A loop proline, with several binder side chains gathered around it, is the landmark of this site on an ML domain-containing protein from the spider genus Caerostris. The binder is a helical minibinder of 93 residues. All structures and outcomes described here are computed predictions, and none comes from an experiment.

Target sequence: MYFVGILFSLFVIYAAAEKVPFIPCRDSTSVLGVAIHPCNSLDIEGWRTCVVSRQTVIRVQAAVLPPFDALNLETVASASVNNHLIHLPHSGINPCVENIMPSCPLIKDEMYIFTFHFNVLFYSPSVRMQILFIVRDKNTKMNLGCVKLPIMIDPES

Starting binder sequence: DEEELESKFKSAEELLAHIDKVVAAYEALFEMGEDDDDPEEAAIEKKFLKLKKIAEKFKKKGGKFSKKDLKLLKKLRKLYTKLVKKKFGKNSQ

This is the structural model for those sequences.
Amino acid sequence: MYFVGILFSLFVIYAAAEKVPFIPCRDSTSVLGVAIHPCNSLDIEGWRTCVVSRQTVIRVQAAVLPPFDALNLETVASASVNNHLIHLPHSGINPCVENIMPSCPLIKDEMYIFTFHFNVLFYSPSVRMQILFIVRDKNTKMNLGCVKLPIMIDPES
Amino acid sequence: DEEELESKFKSAEELLAHIDKVVAAYEALFEMGEDDDDPEEAAIEKKFLKLKKIAEKFKKKGGKFSKKDLKLLKKLRKLYTKLVKKKFGKNSQ
């Protein structure tokens, strides 16, 4: 029963992602945890880092307690590589469309799970990077959730 | 806290739709990860199934909602919160 349910649900219900250490933004407490799948978790220069392969899709999930009510949301996503910020294609999307469980609107102090999928492009450099991912109120630009994620592209991929 | 939650819903239809989404989110979350025989998760699931049956009866009555309906939503969201904290834990570095 469970084996069949798990296989049938892979498209709708995600397999367990590995819990990863994240770096909260400036005393942000709204993000309680982050999980990434797949994640080859290694300690690199003192930081637990997900090593990910080119031409794969990684699923990033964050458990969030909103610090305020929010109806209209937007994302900001960038990668920090050697102190340079690179804009990621997930910026500017409305996560209420398909990225939030249970759903928008967000109610202060209620639990939500954000889920995003990232394509690791074949030309991604094999360097350690930090993904900055923000969800904020579209009108006020107030951050609802903000994390930094240590990631490295597998040089063998 | 119930008073603040009450102000977020303008109709019974809006509240019922949200309850449905909370139930669906809980069911998706329960399927995450390899399940062992964790007694705490089993207790949460038992309470959830009881509240789900109440929510299904509420949908069939159709229309008006009361403080009892808001308490049902609050209980469902508390169980959802408890399970999410169990699955994700604290992992900042």
């Amino acid at each position: 029963m469970y084996f069949v349910g798990i296989l049938f649900s892979l498209f709708v219900i995600y397999a367990a992602a590995e819990k990863v250490p994240f770096i909260p933004c400036r005393d942000s407490t709204s993000v309680l945890g982050v999980a990434i799948h797949p994640c080859n978790s290694l300690d690199i220069e003192g930081w637990r880092t997900c090593v990910v392969s080119r031409q794969t899709v990684i699923r990033v999930q964050a458990a969030v307690l909103p610090p305020f009510d929010a109806l209209n949301l937007e994302t900001v996503a960038s990668a920090s590589v050697n102190n340079h910020l690179i804009h990621l294609p997930h910026s500017g999307i409305n996560p209420c469309v398909e990225n939030i469980m249970p759903s928008c609107p967000l109610i202060k102090d209620e639990m939500y799970i954000f889920t995003f999928h990232f394509n690791v492009l074949f030309y991604s450099p094999s360097v350690r990077m930090q993904i900055l991912f923000i969800v904020r109120d579209k009108n006020t630009k107030m951050n609802l959730g903000c994390v930094k994620l240590p990631i490295m592209i597998d040089p063998e991929s | 806290d119930e008073e603040e939650l009450e102000s977020k819903f303008k109709s019974a239809e809006e509240l019922l739709a949200h309850i449905d989404k909370v139930v669906a989110a809980y069911e998706a979350l329960f399927e995450m990860g390899e399940d062992d025989d964790d007694p705490e998760e089993a207790a949460i699931e038992k309470k959830f199934l009881k509240l789900k049956k109440i929510a299904e009866k509420f949908k069939k009555k159709g229309g008006k909602f009361s403080k009892k309906d808001l308490k049902l939503l609050k209980k469902l969201r508390k169980l959802y919160t408890k399970l999410v904290k169990k699955k994700f834990g604290k992992n900042s570095q």

That proline, target Pro102, initially meets binder Lys21, Val22 and Ala25 of helix 2 and Tyr80 of helix 4. Helix 4 also runs across target Glu110, Met111 and Ile113. Each trial makes one replacement in the working design, meaning the best binder so far.

In trial 1, His18Tyr in helix 2 improves the modelled interface and is kept. The histidine only grazes target Pro102 and Ser103, while the tyrosine also brushes target Tyr112. Its longer reach may account for the gain.

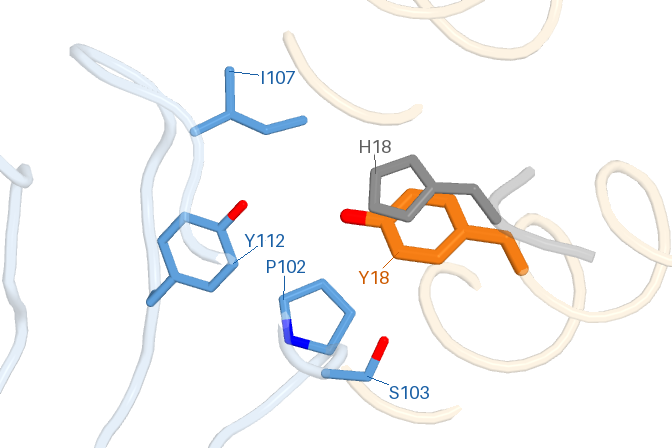
His18Tyr is shown with the old side chain in gray, the new one in orange, and target Pro102, Ser103, Ile107 and Tyr112 in blue. These views use one predicted model apiece and draw its polar contacts as dashes; the description keeps to bonds found in a majority of the models.

With Glu6Leu in helix 1, computed binding goes down in trial 2. Neither side chain has a lasting contact with the target. Elsewhere, binder Ala25 leaves target Pro102 and binder Glu4 moves away from the like charge of target Asp69, but the cause is unclear.

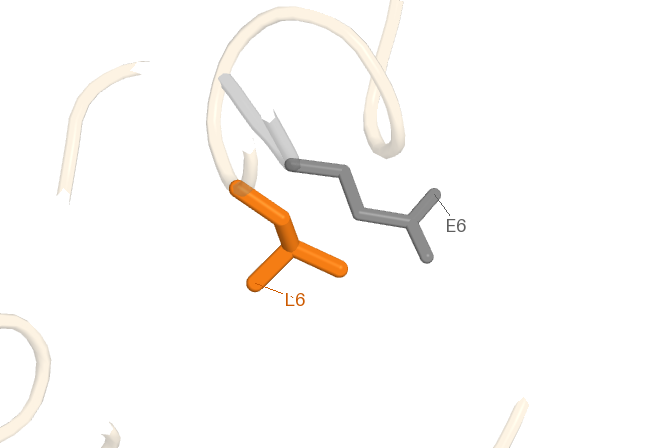
Glu6Leu is shown, with no target residue near enough to draw.

Trial 3, Lys21Arg in helix 2, weakens the modelled interaction. The lysine lies against target Pro102, whereas the arginine variant cannot be placed reliably. Positive charge alone is apparently not enough here.

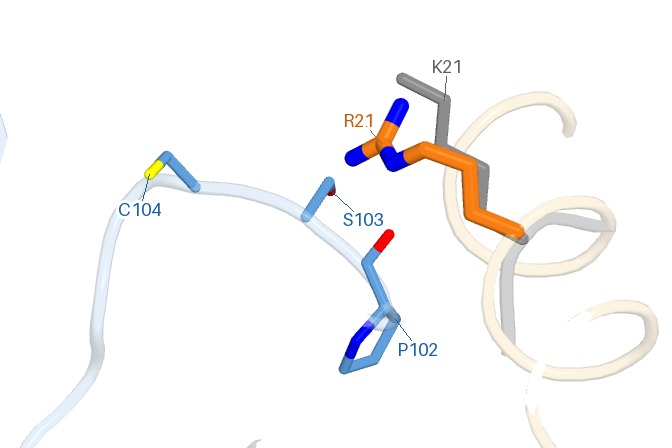
Lys21Arg is overlaid on the earlier pose, beside target Pro102, Ser103 and Cys104.

In trial 4, Lys90Leu in the loop after helix 4 is predicted to bind much more tightly, and it joins the working design. The lysine skims target Leu32, while the leucine packs against it, plausibly a better hydrophobic match. The pose also shifts: binder Tyr18 gains target Pro105 and binder Arg77 gains target Tyr112, while binder Lys21 and Tyr80 lose their packing on target Pro102 and Met111, respectively.

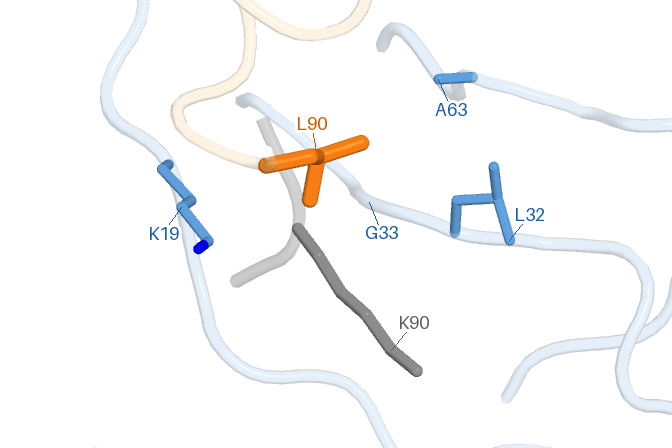
Lys90Leu appears with target Lys19, Leu32, Gly33 and Ala63.

Arg77Tyr in helix 4, trial 5, makes the modelled interface deteriorate sharply. The arginine rests against target Pro102, Glu110 and Tyr112, forms a salt bridge with Glu110 and hydrogen-bonds to the Met111 backbone. The variant has no dependable pose; a rigid ring may fit poorly at this partly polar spot.

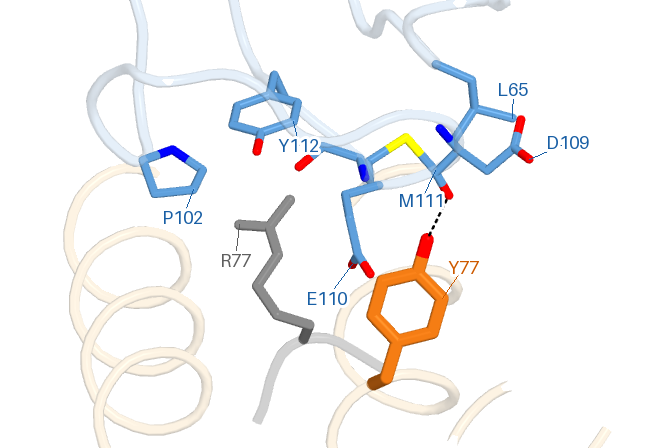
Arg77Tyr is drawn near target Pro102, Glu110, Met111 and Tyr112.

Trial 6 introduces Gly33Pro in a binder loop, and computed binding goes up, so the proline stays. A faint contact with target Ala15 gives way to faint ones with Tyr14 and Ala16. Binder Tyr80 regains target Met111, and the backbone of binder Lys87 hydrogen-bonds to target Lys19. Proline may help by stiffening the loop.

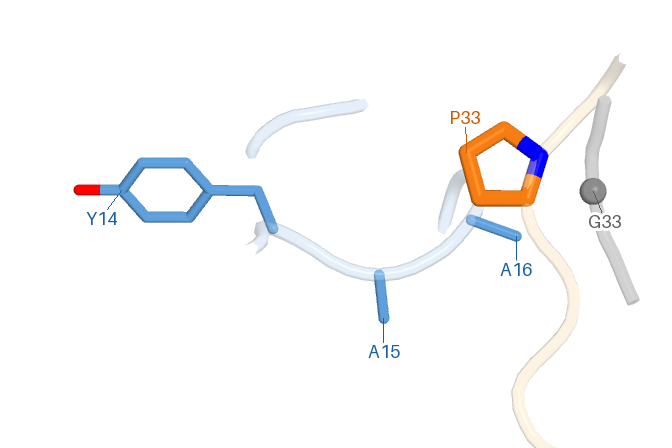
Gly33Pro is shown beside target Tyr14, Ala15 and Ala16.

With Val84Phe in helix 4, trial 7, the modelled interaction gets much weaker. The valine sits against target Met111 and Ile113, and the variant's placement is uncertain. The space probably cannot take an aromatic ring.

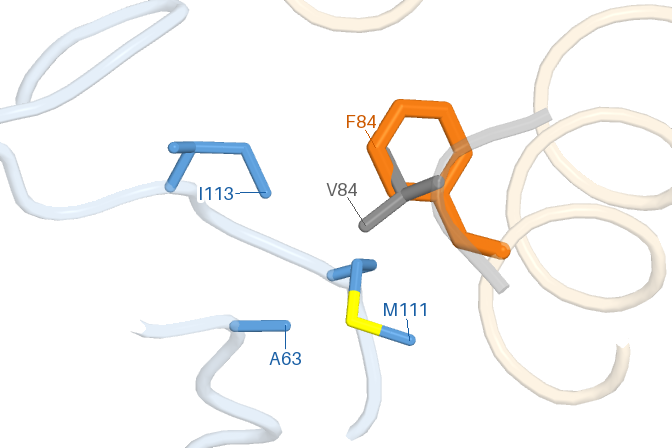
Val84Phe appears with target Ala63, Met111 and Ile113.

In trial 8, Arg77Leu is predicted to bind more weakly. Leucine still touches target Glu110 but gives up the salt bridge, the hydrogen bond to target Met111 and the packing on target Pro102. A purely nonpolar side chain may be a poor neighbour for the glutamate.

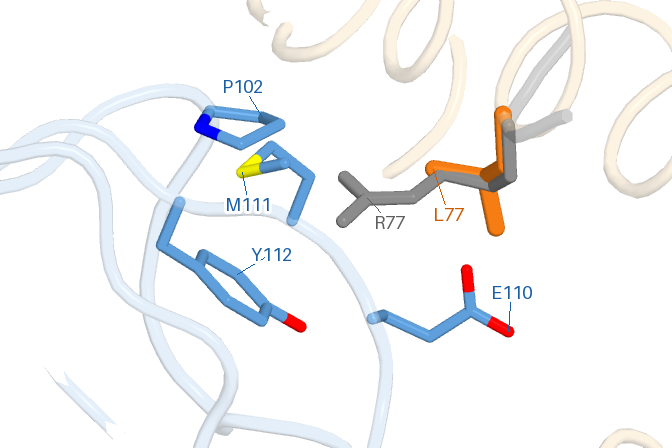
Arg77Leu is drawn with target Pro102, Glu110, Met111 and Tyr112.

Trial 9, Asp35Ile in a binder loop, leaves computed binding about the same and is not adopted. The aspartate grazes target Ala15, whereas isoleucine leans on target Lys19. Binder Lys8 adds packing on target Asp69, and binder Lys21 and Tyr80 add hydrogen bonds to the target backbone, all without net benefit.

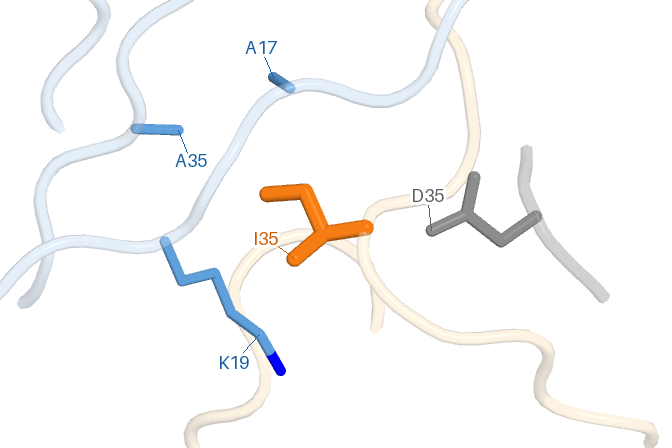
Asp35Ile is shown near target Ala17, Lys19 and Ala35, with the old binder overlaid on the new pose.

Leu90Arg in trial 10 sends computed binding far down. The leucine that covered target Leu32 is gone, and no trustworthy pose emerges. Together with the earlier lysine, this suggests that the position favors a hydrophobic side chain over a positive one.

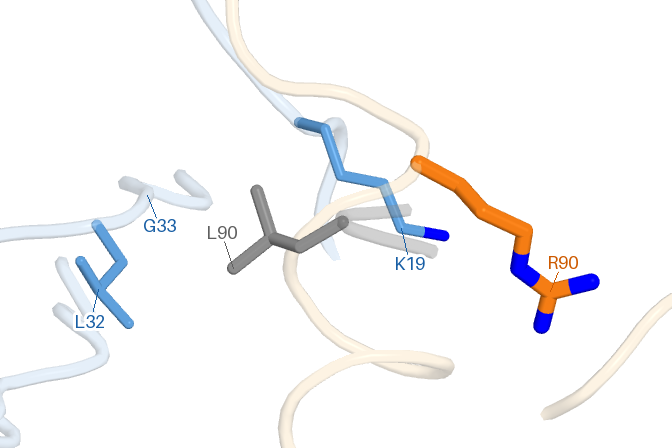
Leu90Arg is overlaid on the earlier pose, beside target Lys19, Leu32 and Gly33.

After Phe88Met in helix 4, trial 11, the modelled interface deteriorates greatly. The ring spans target strand residues Gly33, Val34, Gln61, Ala62, Ala63 and Ile113, of which methionine retains only Ala63. Binder Leu29 also loses target Ile113. A broad ring seems to cover this patch, rich in small residues, better than a thin, flexible chain.

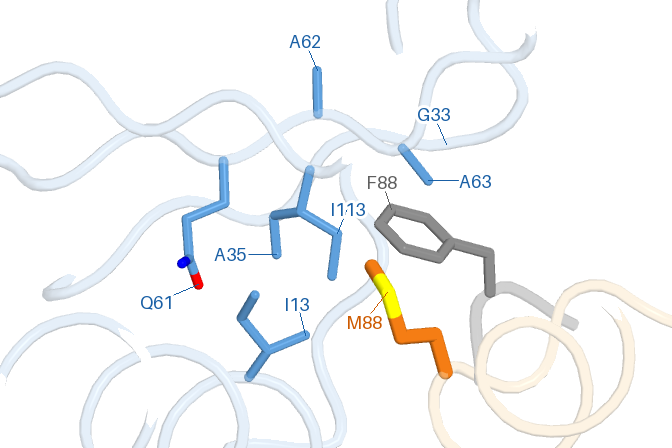
Phe88Met appears with target Gly33, Ala35, Gln61, Ala62, Ala63 and Ile113.

In trial 12, Lys21Leu makes the modelled interaction weaker. Lysine lies along target Pro102 and Ser103, while leucine scarcely reaches them or Cys104. Since arginine also falls short, lysine's slender, unbranched shape may be what suits this loop.

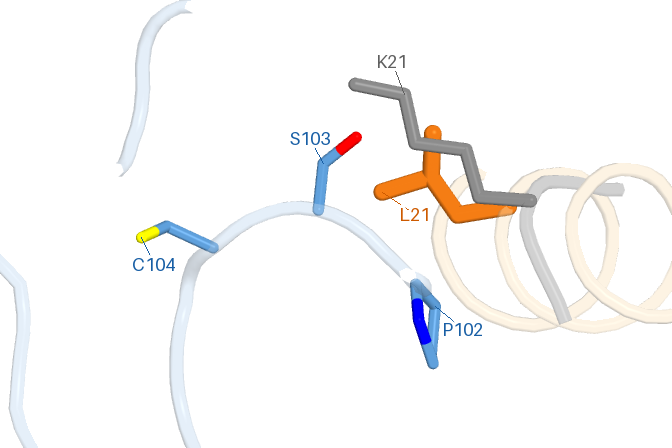
Lys21Leu is drawn beside target Pro102, Ser103 and Cys104.

Asp35Leu, trial 13, leaves the modelled interface essentially as good as before, and the aspartate stays. Its glancing contact with target Ala15 disappears in the variant, and leucine finds no steady partner. Position 35 appears to contribute little with any of the side chains tried.

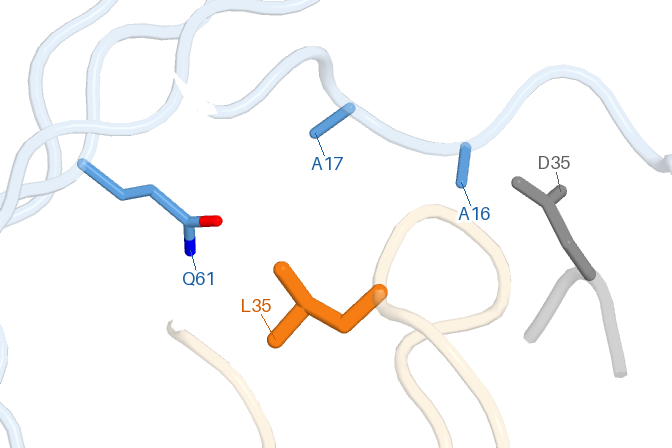
Asp35Leu is shown near target Ala16, Ala17 and Gln61, with the old binder overlaid on the new pose.

In trial 14, Lys87Ile in helix 4 is predicted to bind far more weakly. Both residues make the same backbone hydrogen bond to target Lys19, and binder Met32 gains packing on target Tyr14. The contacts do not explain the loss.

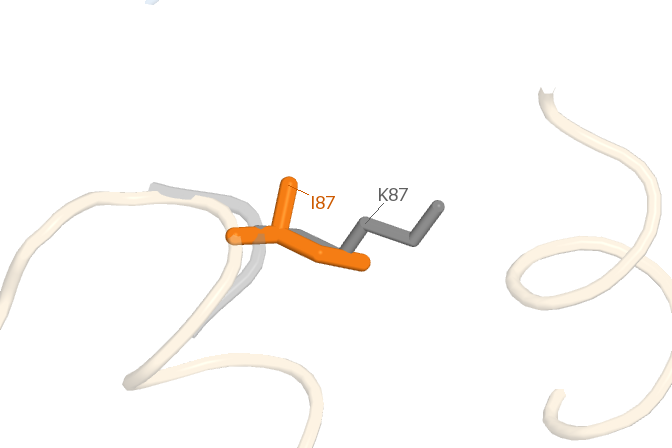
Lys87Ile is shown, with no target residue within drawing range.

With Tyr80Phe in helix 4, computed binding goes down in trial 15. Either ring packs against target Pro102 and Met111, but helix 1 contacts rearrange and binder Lys87 loses its hydrogen bond to target Lys19. The hydroxyl may help indirectly, as it has no steady target partner in the working design.

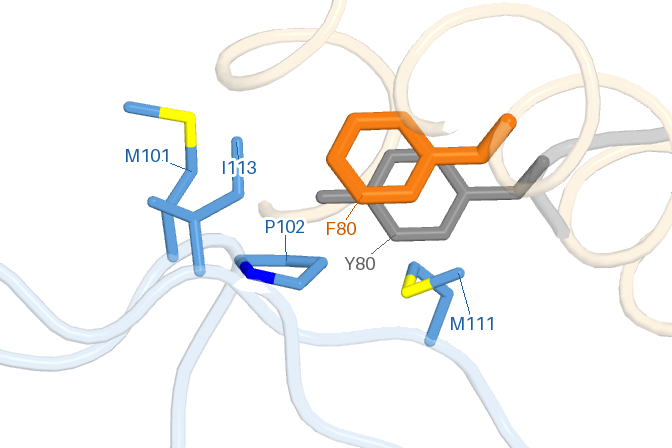
Tyr80Phe appears with target Met101, Pro102, Met111 and Ile113.

Trial 16, Tyr18Phe, weakens the modelled interaction markedly. The tyrosine by now rests on target Pro105 and hydrogen-bonds to target Tyr112, whereas phenylalanine only brushes Tyr112 and the loop from Pro102 to Pro105. The hydroxyl probably anchors the ring.

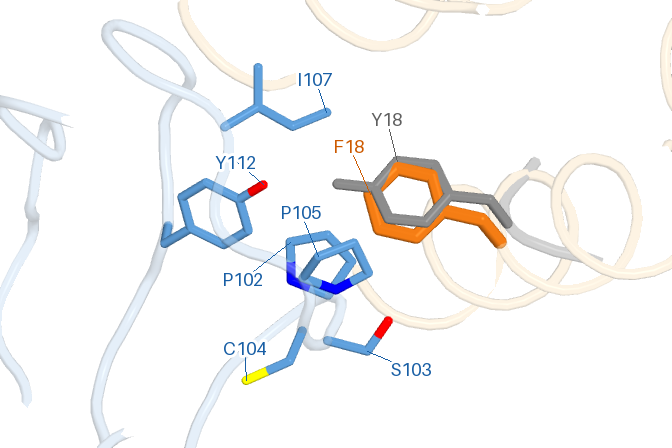
Tyr18Phe is drawn with target Pro102, Ser103, Cys104, Pro105, Ile107 and Tyr112.

In trial 17, Arg77Gln improves the modelled interface and is kept. Like leucine, glutamine retains only the packing on target Glu110, so the salt bridge appears dispensable. Binder Tyr18 gains packing and a hydrogen bond to the backbone at target Ser103, and binder Lys8 packs against target Asp69, although binder Lys87 loses its bond to target Lys19. A flexible polar side chain may suit the glutamate while letting nearby contacts settle.

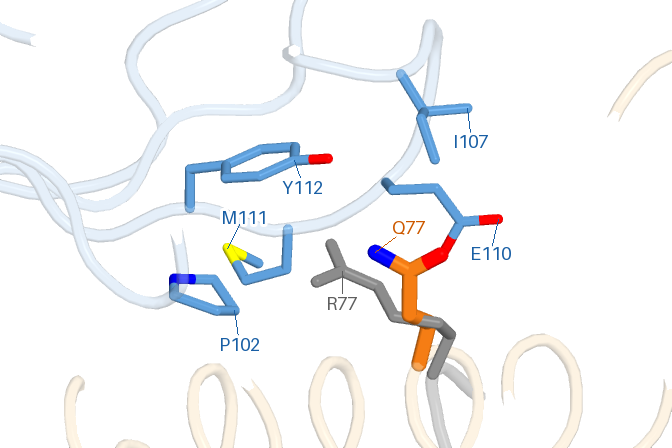
Arg77Gln is shown with target Pro102, Ile107, Glu110, Met111 and Tyr112.

The best design overall carries His18Tyr/Gly33Pro/Arg77Gln/Lys90Leu. It is predicted to bind much more tightly than the starting binder, and its interface is modelled with confidence.

Final binder sequence: DEEELESKFKSAEELLAYIDKVVAAYEALFEMPEDDDDPEEAAIEKKFLKLKKIAEKFKKKGGKFSKKDLKLLKKLQKLYTKLVKKKFGLNSQ

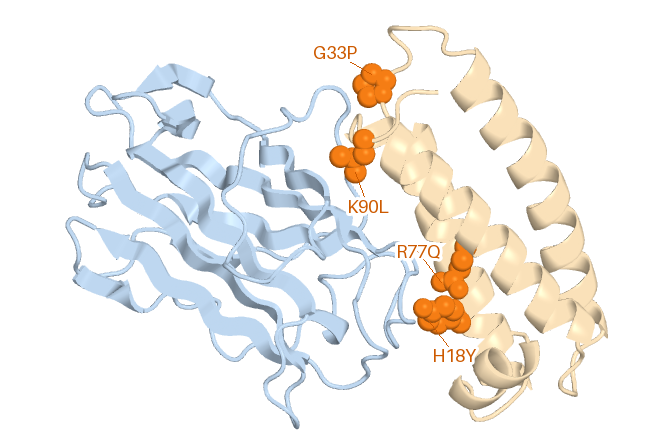
The whole final complex is shown with the target in pale blue, the binder in pale orange and the side chains that differ from the start as orange spheres.

The predictions favor a binder that covers two neighbouring surfaces. On and beside the target's strands, they favor a broad aromatic ring at binder position 88, a compact valine at 84 against target Met111 and Ile113, and a hydrophobic leucine at 90 against target Leu32. Around the target's Pro102 loop, they favor tyrosine at binder position 18, hydrogen-bonded to target Tyr112, together with lysine at 21 and tyrosine at 80. Binder position 77, next to target Glu110, does best with a flexible polar side chain that need not be charged. At the binder's periphery, proline is preferred to glycine at 33, and position 35 tolerates the replacements tried.

The predictions argue against a bulky ring at binder position 77 or 84, leucine at 21 or 77, arginine at 21, positive charge at 90, and removal of the Phe88 ring or the hydroxyl of Tyr18 or Tyr80. Binder Glu6 and Lys87 are also better retained than made hydrophobic, although their contacts do not show why.